User: An isoleucine in one of my target's loops offers a binder both a greasy side chain and backbone groups for hydrogen bonding. The target is an LptE family protein from an Acidobacteriota bacterium, and the binder is a 65-residue minibinder.

Target sequence: MKTNNLLVSLVLLVLATSNCGYHVAGKAAAMPQNIDSIAIPIFVNKTPKYRLEQRLTAAVVDEFVARTGYRITDPLAAKALLTGEVTEFRADPVIFAGGAGSTFLVTVRMRVALKDLSTKKLLFENNNFYFREEFEISRASREFFPEEGPALDRLAKEFSRTLVSSILESF

Starting binder: MSRKEQKEDALEFFESLMEKYKKKGKLNPNRISAGYSLLYSLRKKYDDPEFKKRLREIMKKYLKA

This is the structural model for those sequences.
Amino acid sequence: MKTNNLLVSLVLLVLATSNCGYHVAGKAAAMPQNIDSIAIPIFVNKTPKYRLEQRLTAAVVDEFVARTGYRITDPLAAKALLTGEVTEFRADPVIFAGGAGSTFLVTVRMRVALKDLSTKKLLFENNNFYFREEFEISRASREFFPEEGPALDRLAKEFSRTLVSSILESF
Amino acid sequence: MSRKEQKEDALEFFESLMEKYKKKGKLNPNRISAGYSLLYSLRKKYDDPEFKKRLREIMKKYLKA
Repeated sequence: MKTNNLLVSLVLLVLATSNCGYHVAGKAAAMPQNIDSIAIPIFVNKTPKYRLEQRLTAAVVDEFVARTGYRITDPLAAKALLTGEVTEFRADPVIFAGGAGSTFLVTVRMRVALKDLSTKKLLFENNNFYFREEFEISRASREFFPEEGPALDRLAKEFSRTLVSSILESF
Repeated sequence: MSRKEQKEDALEFFESLMEKYKKKGKLNPNRISAGYSLLYSLRKKYDDPEFKKRLREIMKKYLKA
């Protein structure tokens, strides 16, 4: 009985100290308190995928508005600037139905940075942000991802969720 | 796509986005501010007086002030 109580006490003590010695990064760290507004200019598109940057940018803006209290505004009024450059878009068919792709593996790469406009310090930076997911389409297509419509909208939404989570979790 | 086609596509995109913001919960101040942010970006991307005029006309439709 005494040895069981000692072991339980030792385990509880270890658990109580297990988060000592580490700074909690990501979610526990907040963006500087003076940042209450973000500018999100349309992303630069270095890929041949038509309209990609407009859809991704709008989805990212929408995600910030939906999930945060930050005001999204123009660069002249904002306290932080989120910039991005889409460097790769690939959509590879991986499941075929009727001789056409029905599931695509989509890859998007981006350089992304969030800068404090008053201090000029980078609050977040990822020069090779990587997004890869499978997307089913509801109609047969010829080995390319649709340039418009529900599939592109779903891609933009899932990309924006992943990117914004990555940014917010880095604080 | 030609430069002219890109501009027309961007105008259609912006109008559809502003309509979506209106449907989501009336153009509250944050949605309006987000609209202005995107308008600013499009004006910088396509530095063309006629394009800028058409963008402004779209924005006015949703502000109606």

How do they fit together?

Advisor: The structures and outcomes here are all computational estimates, and none has been measured. That isoleucine is the target's Ile72. The binder's second helix runs past it and the loop holding Pro41 and Ile42, while its first helix meets the target's Tyr50, Arg51, Gln54, Ala58 and Asp62. Each mutant is compared with the working design, the best one so far.

User: What happens if I change the binder's aspartate 9 to serine, tyrosine 21 to methionine and serine 41 to valine?

Advisor: Predicted affinity falls sharply, and no reliable bound arrangement emerges. Asp9 originally hydrogen-bonds to the target's Tyr50 and pairs with Arg51, Tyr21 grazes Val61 and Asp62, and Ser41 hydrogen-bonds to the Ile42 backbone. The mutant gives up a charge and hydrogen-bonding groups together, so no single change can be blamed.

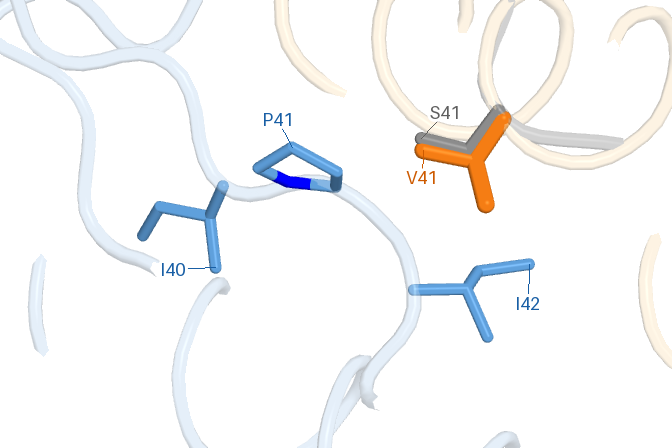
Serine 41 to valine, overlaid on the earlier pose near Ile40, Pro41 and Ile42, with the old side chain gray, the new one orange and target residues blue. Dashes in these pictures mark polar contacts in a single prediction; the description keeps to bonds found in a majority of the models.

User: And methionine 1 to alanine, phenylalanine 13 to glutamine and serine 37 to threonine?

Advisor: This is predicted to impair binding severely, leaving the docking uncertain. In the starting design, Met1 rests on the target's Tyr50, Phe13 covers Gln54 and Ala58, and Ser37 hydrogen-bonds to the Thr73 backbone. Lost hydrophobic surface or threonine's extra methyl could be responsible.

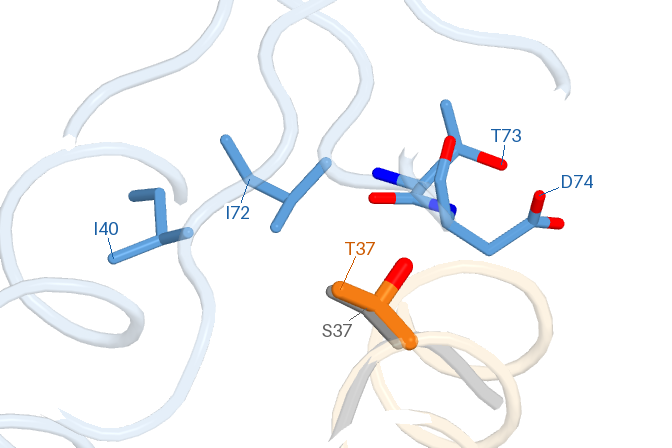
Serine 37 to threonine, overlaid on the earlier pose beside the target's Ile40, Ile72, Thr73 and Asp74.

User: What about serine 37 to asparagine alone?

Advisor: That brings a large predicted gain and becomes the working design. Where serine bonds to the target's Thr73 backbone, asparagine bonds to the Ile40 backbone and nestles against Ile40, Ile72 and Thr73. Its longer, unbranched stem and amide tip seem to bridge the two target loops. The binder's Ser33 and Tyr40 also pick up contacts with Arg71 and Leu76, respectively.

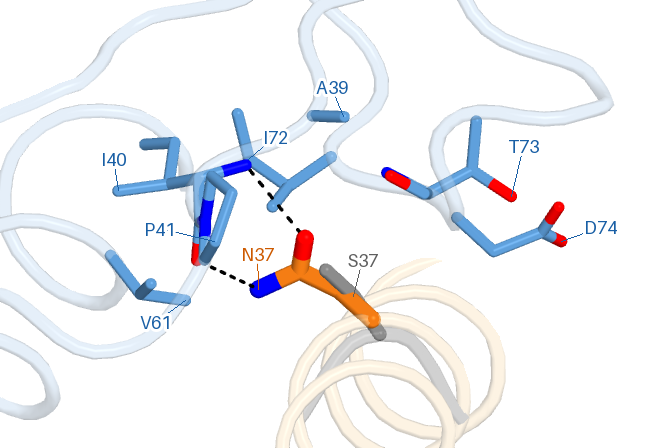
Serine 37 to asparagine among the target's Ile40, Pro41, Ile72 and Thr73.

User: Lysine 20 to arginine, in the first helix?

Advisor: Predicted binding is essentially unchanged, so lysine stays. It forms a salt bridge with the target's Asp62, whereas arginine finds no lasting partner here. That bridge may therefore contribute little.

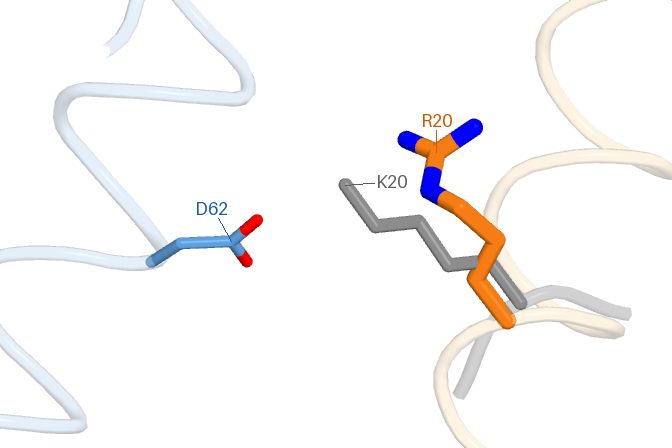
Lysine 20 to arginine near the target's Asp62.

User: Alanine 34 to leucine, in the second helix?

Advisor: The predicted loss is large, and the binder has no dependable pose. Ala34 makes a backbone-to-backbone hydrogen bond with the target's Ile72. Such a close approach probably leaves room for a methyl group but not for leucine.

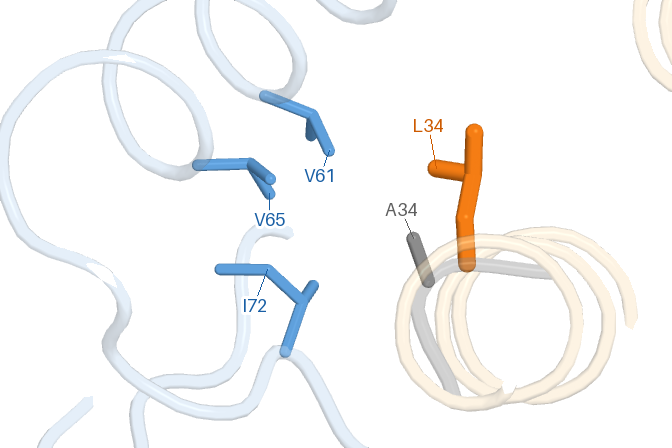
Alanine 34 to leucine beside the target's Val61, Val65 and Ile72.

User: How does leucine 17 to aspartate fare?

Advisor: It is predicted to be very damaging. Leu17 only brushes the target's Ala58, while aspartate puts a negative charge near Asp62. Repulsion may contribute, as may the loss of a hydrophobic side chain. New contacts from the binder's Phe13 to Arg55 and Ala34 to Ile72 do not compensate.

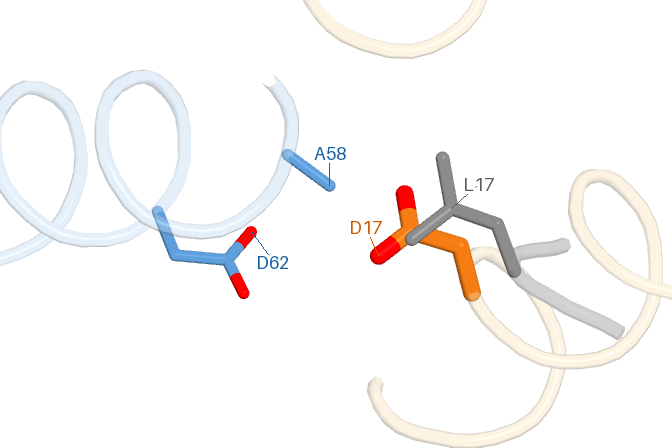
Leucine 17 to aspartate near the target's Ala58 and Asp62.

User: And leucine 17 to alanine?

Advisor: Predicted affinity again falls steeply. Alanine keeps no regular contact with the target. The binder's Asp9 stops packing against Tyr50 and its Tyr21 loses a hydrogen bond to Asp62, although Lys24 gains a salt bridge there. Since an uncharged replacement also suffers, leucine's bulk probably matters, perhaps by holding the first helix in position. Leu17 stays.

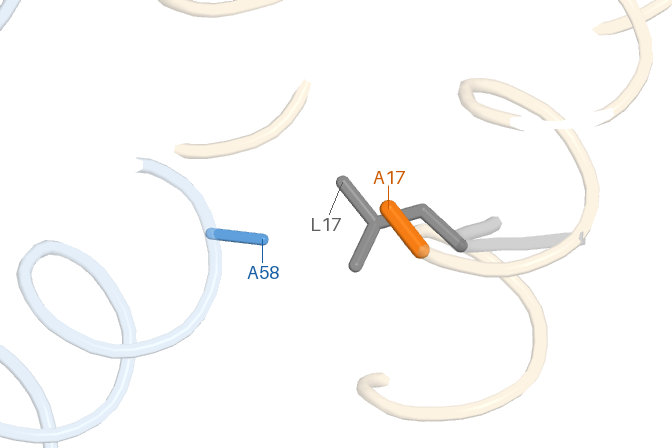
Leucine 17 to alanine opposite the target's Ala58.

User: What does asparagine 30 to arginine do?

Advisor: It is predicted to improve binding and joins the working design. Asparagine scarcely reaches the target's Val65. Arginine lies against Val65 and Gly69 and hydrogen-bonds to the backbone of Val65, Thr68 and Tyr70. A target helix ends here, and the free carbonyls at such an end are natural partners for a positively charged hydrogen-bond donor.

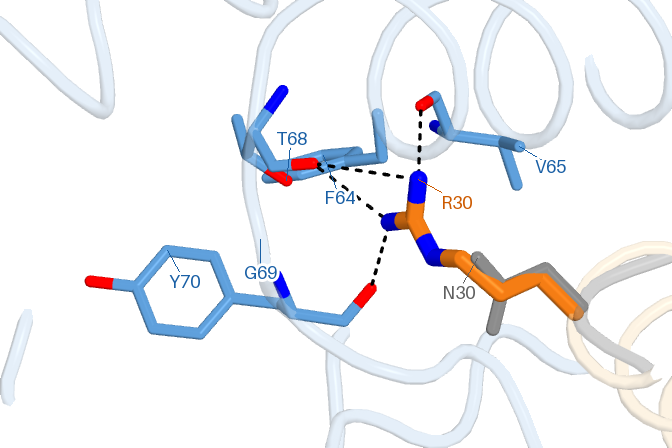
Asparagine 30 to arginine beside the target's Val65, Thr68, Gly69 and Tyr70.

User: Glutamine 6 to glutamate?

Advisor: The change is predicted to be tolerated, without benefit, and is not kept. Glutamine just skims the target's Tyr50 and glutamate has no stable contact, so little appears to be at stake.

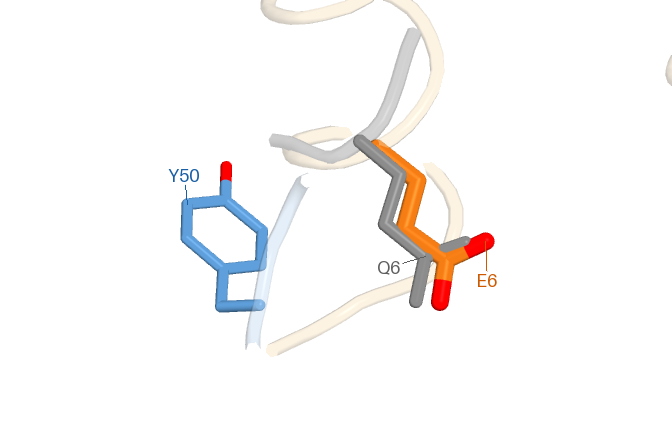
Glutamine 6 to glutamate near the target's Tyr50.

User: Suppose I combine lysine 20 to arginine, lysine 24 to glutamate and arginine 31 to tyrosine.

Advisor: Predicted affinity rises, and all three are carried forward. Arg20 now maintains lysine's salt bridge to the target's Asp62, and position 24 has no persistent contact before or after. Tyr31 gives up arginine's bridge to Asp62 but still lies on Val65, a hydrophobic surface that may suit a ring. The binder's Ser33 loses touch with Arg71. Arg20 alone is neutral in the earlier mutant, but no single change can be credited here.

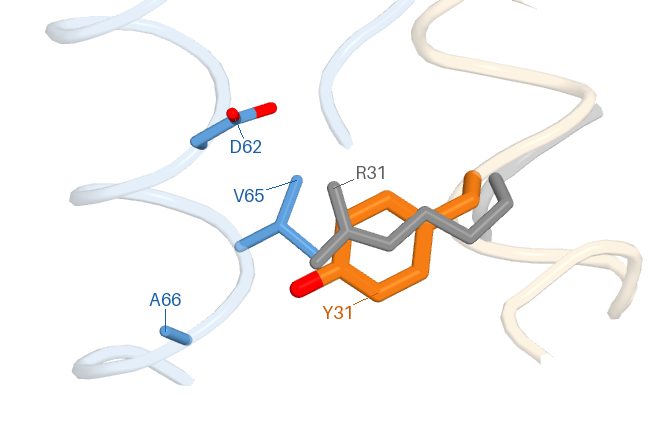
Arginine 31 to tyrosine beside the target's Asp62, Val65 and Ala66.

User: Does glutamine 6 to glutamate behave differently in this background?

Advisor: No, predicted binding is again about the same. Neither side chain engages the target consistently, and glutamine remains.

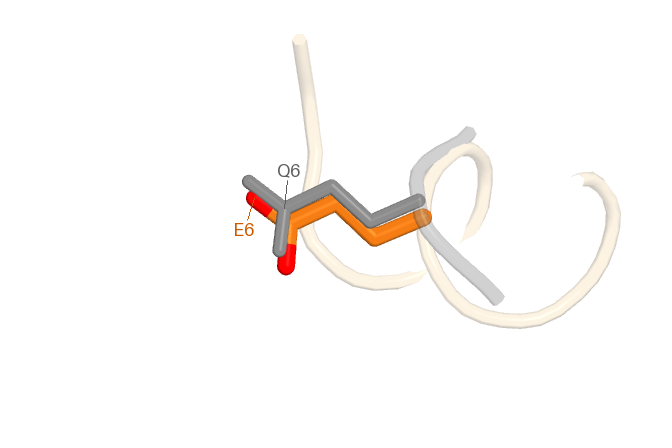
Glutamine 6 to glutamate, with no target residue near enough to be drawn.

User: Tyrosine 36 to arginine?

Advisor: There is no appreciable predicted gain or loss, so tyrosine stays. Both residues only graze the target's Asp74. Opposite charges might be expected to pair, but no salt bridge forms.

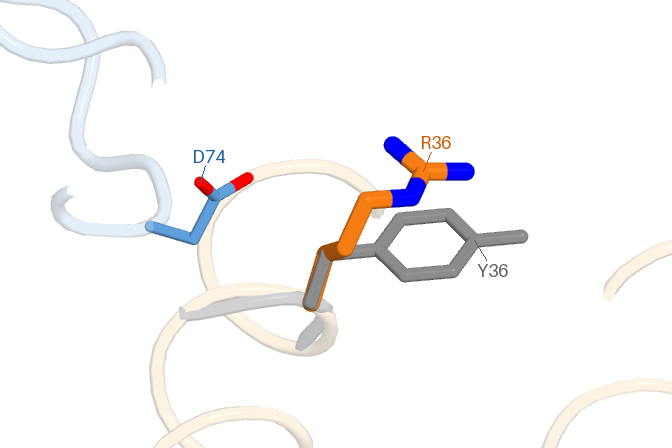
Tyrosine 36 to arginine near the target's Asp74.

User: What about leucine 38 to isoleucine?

Advisor: This is predicted to be advantageous and enters the working design. Leucine makes glancing contacts with the target's Ile40, Ile42, Thr57 and Val61, while isoleucine settles against Ile42. The two are equal in size, so branching nearer the backbone probably fits this largely hydrophobic patch better.

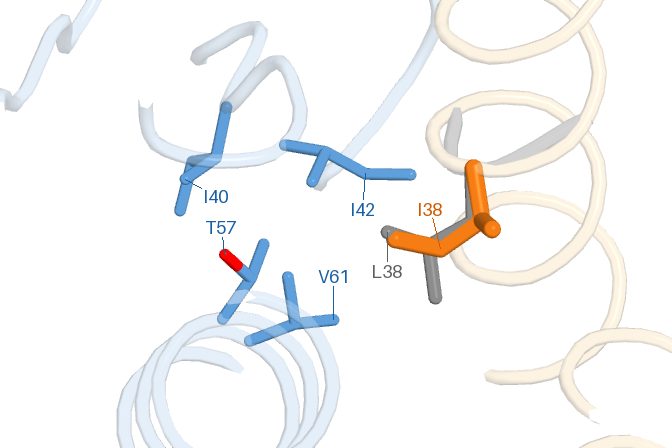
Leucine 38 to isoleucine among the target's Ile40, Ile42, Thr57 and Val61.

User: Now take methionine 1 to valine, aspartate 9 to glutamate and tyrosine 31 to tryptophan together.

Advisor: Predicted binding is effectively unchanged, and none is adopted. Valine rests on the target's Tyr50 as methionine does. Glu9 keeps the hydrogen bond to Tyr50 and still touches Arg51, but loses aspartate's salt bridge to Arg51 and its bond to Gln54. Trp31 covers Asp62 as well as Val65, and the binder's Arg30 adds a bond to the Gly69 backbone. These gains and losses may cancel, or each may be minor.

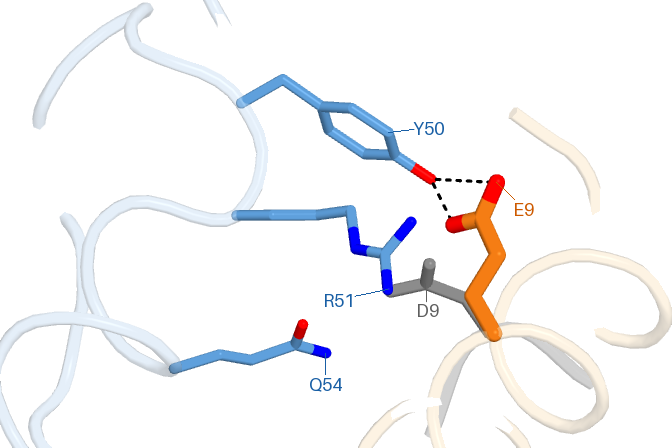
Aspartate 9 to glutamate beside the target's Tyr50, Arg51 and Gln54.

User: Serine 41 to histidine?

Advisor: Predicted binding is greatly reduced. Serine fits against the target's Pro41 and Ile42 and bonds to the Ile42 backbone, whereas histidine retains only the Pro41 contact. The binder's Ser33 and Ala34 also lose their hydrogen bonds to Ile72, and its Glu24 comes close to the like-charged Asp62. The ring probably displaces the second helix. A need for a small hydroxyl side chain would also fit the earlier mutant containing Val41, though that one carries other changes.

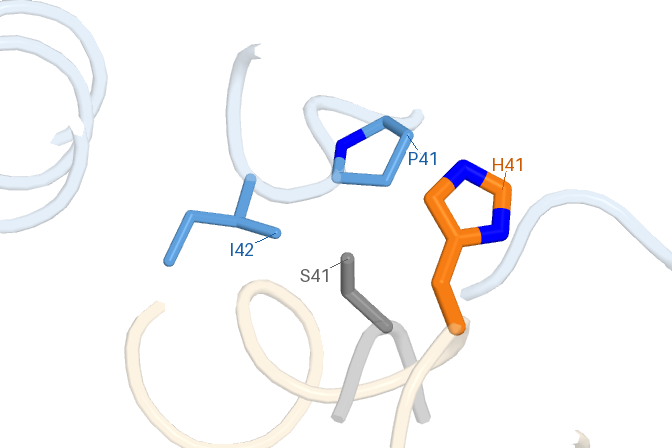
Serine 41 to histidine against the target's Pro41 and Ile42.

User: Phenylalanine 13 to tryptophan?

Advisor: The larger ring is predicted to be tolerated, with no real gain, so Phe13 stays. Tryptophan keeps the contact with the target's Gln54 and exchanges Ala58 for Ile42, apparently an even trade.

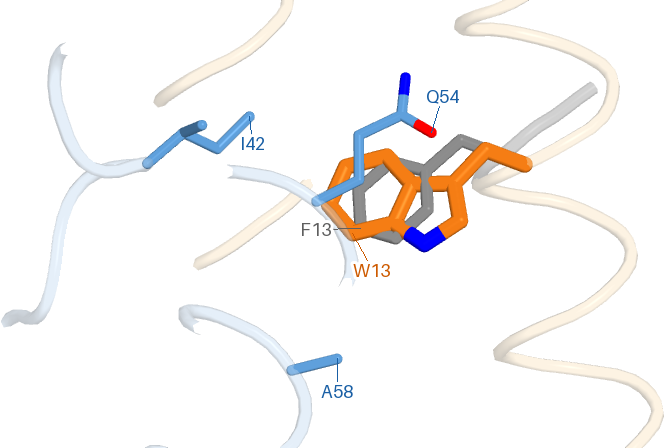
Phenylalanine 13 to tryptophan among the target's Ile42, Gln54 and Ala58.

User: Which design comes out best overall?

Advisor: It is the one carrying Arg20, Glu24, Arg30, Tyr31, Asn37 and Ile38. Its predicted binding is far better than the starting design's, and its interface is modelled with confidence.

Final binder: MSRKEQKEDALEFFESLMERYKKEGKLNPRYISAGYNILYSLRKKYDDPEFKKRLREIMKKYLKA

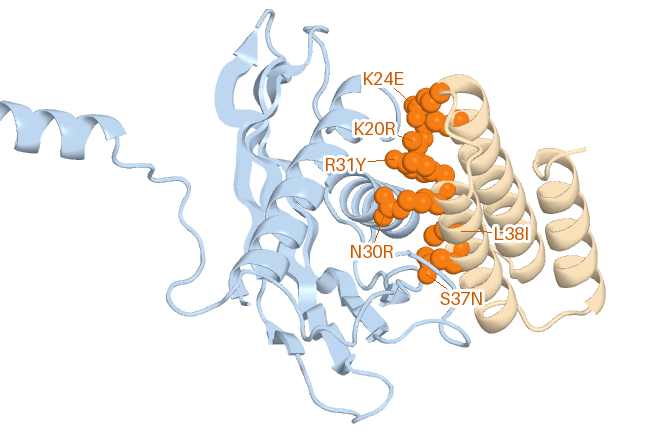
The final complex, with the target pale blue, the binder pale orange and side chains that differ from the start as orange spheres.

User: So what does this target want from a binder?

Advisor: The predictions favor hydrogen bonds to the target's backbone, supported by close hydrophobic packing. On the binder's second helix, that means a long donor, Arg30, for the backbone of Val65, Thr68 and Tyr70, and an amide, Asn37, for that of Ile40. Small residues suit the tightest spots, with Ser33 and Ala34 bonding to the target's Ile72 and Ser41 to its Ile42. The binder's Ile38 supplies a branched hydrophobic contact with Ile42, and a ring at position 31 sits comfortably on Val65.

On the first helix, they favor keeping Leu17 and, less certainly, an aromatic residue at 13 and an acidic one at 9 facing the target's Tyr50 and Arg51. Altering the charge at binder position 6 or 36 makes little predicted difference. The changes to avoid are bulk at 34 or 41 and a small or acidic residue at 17.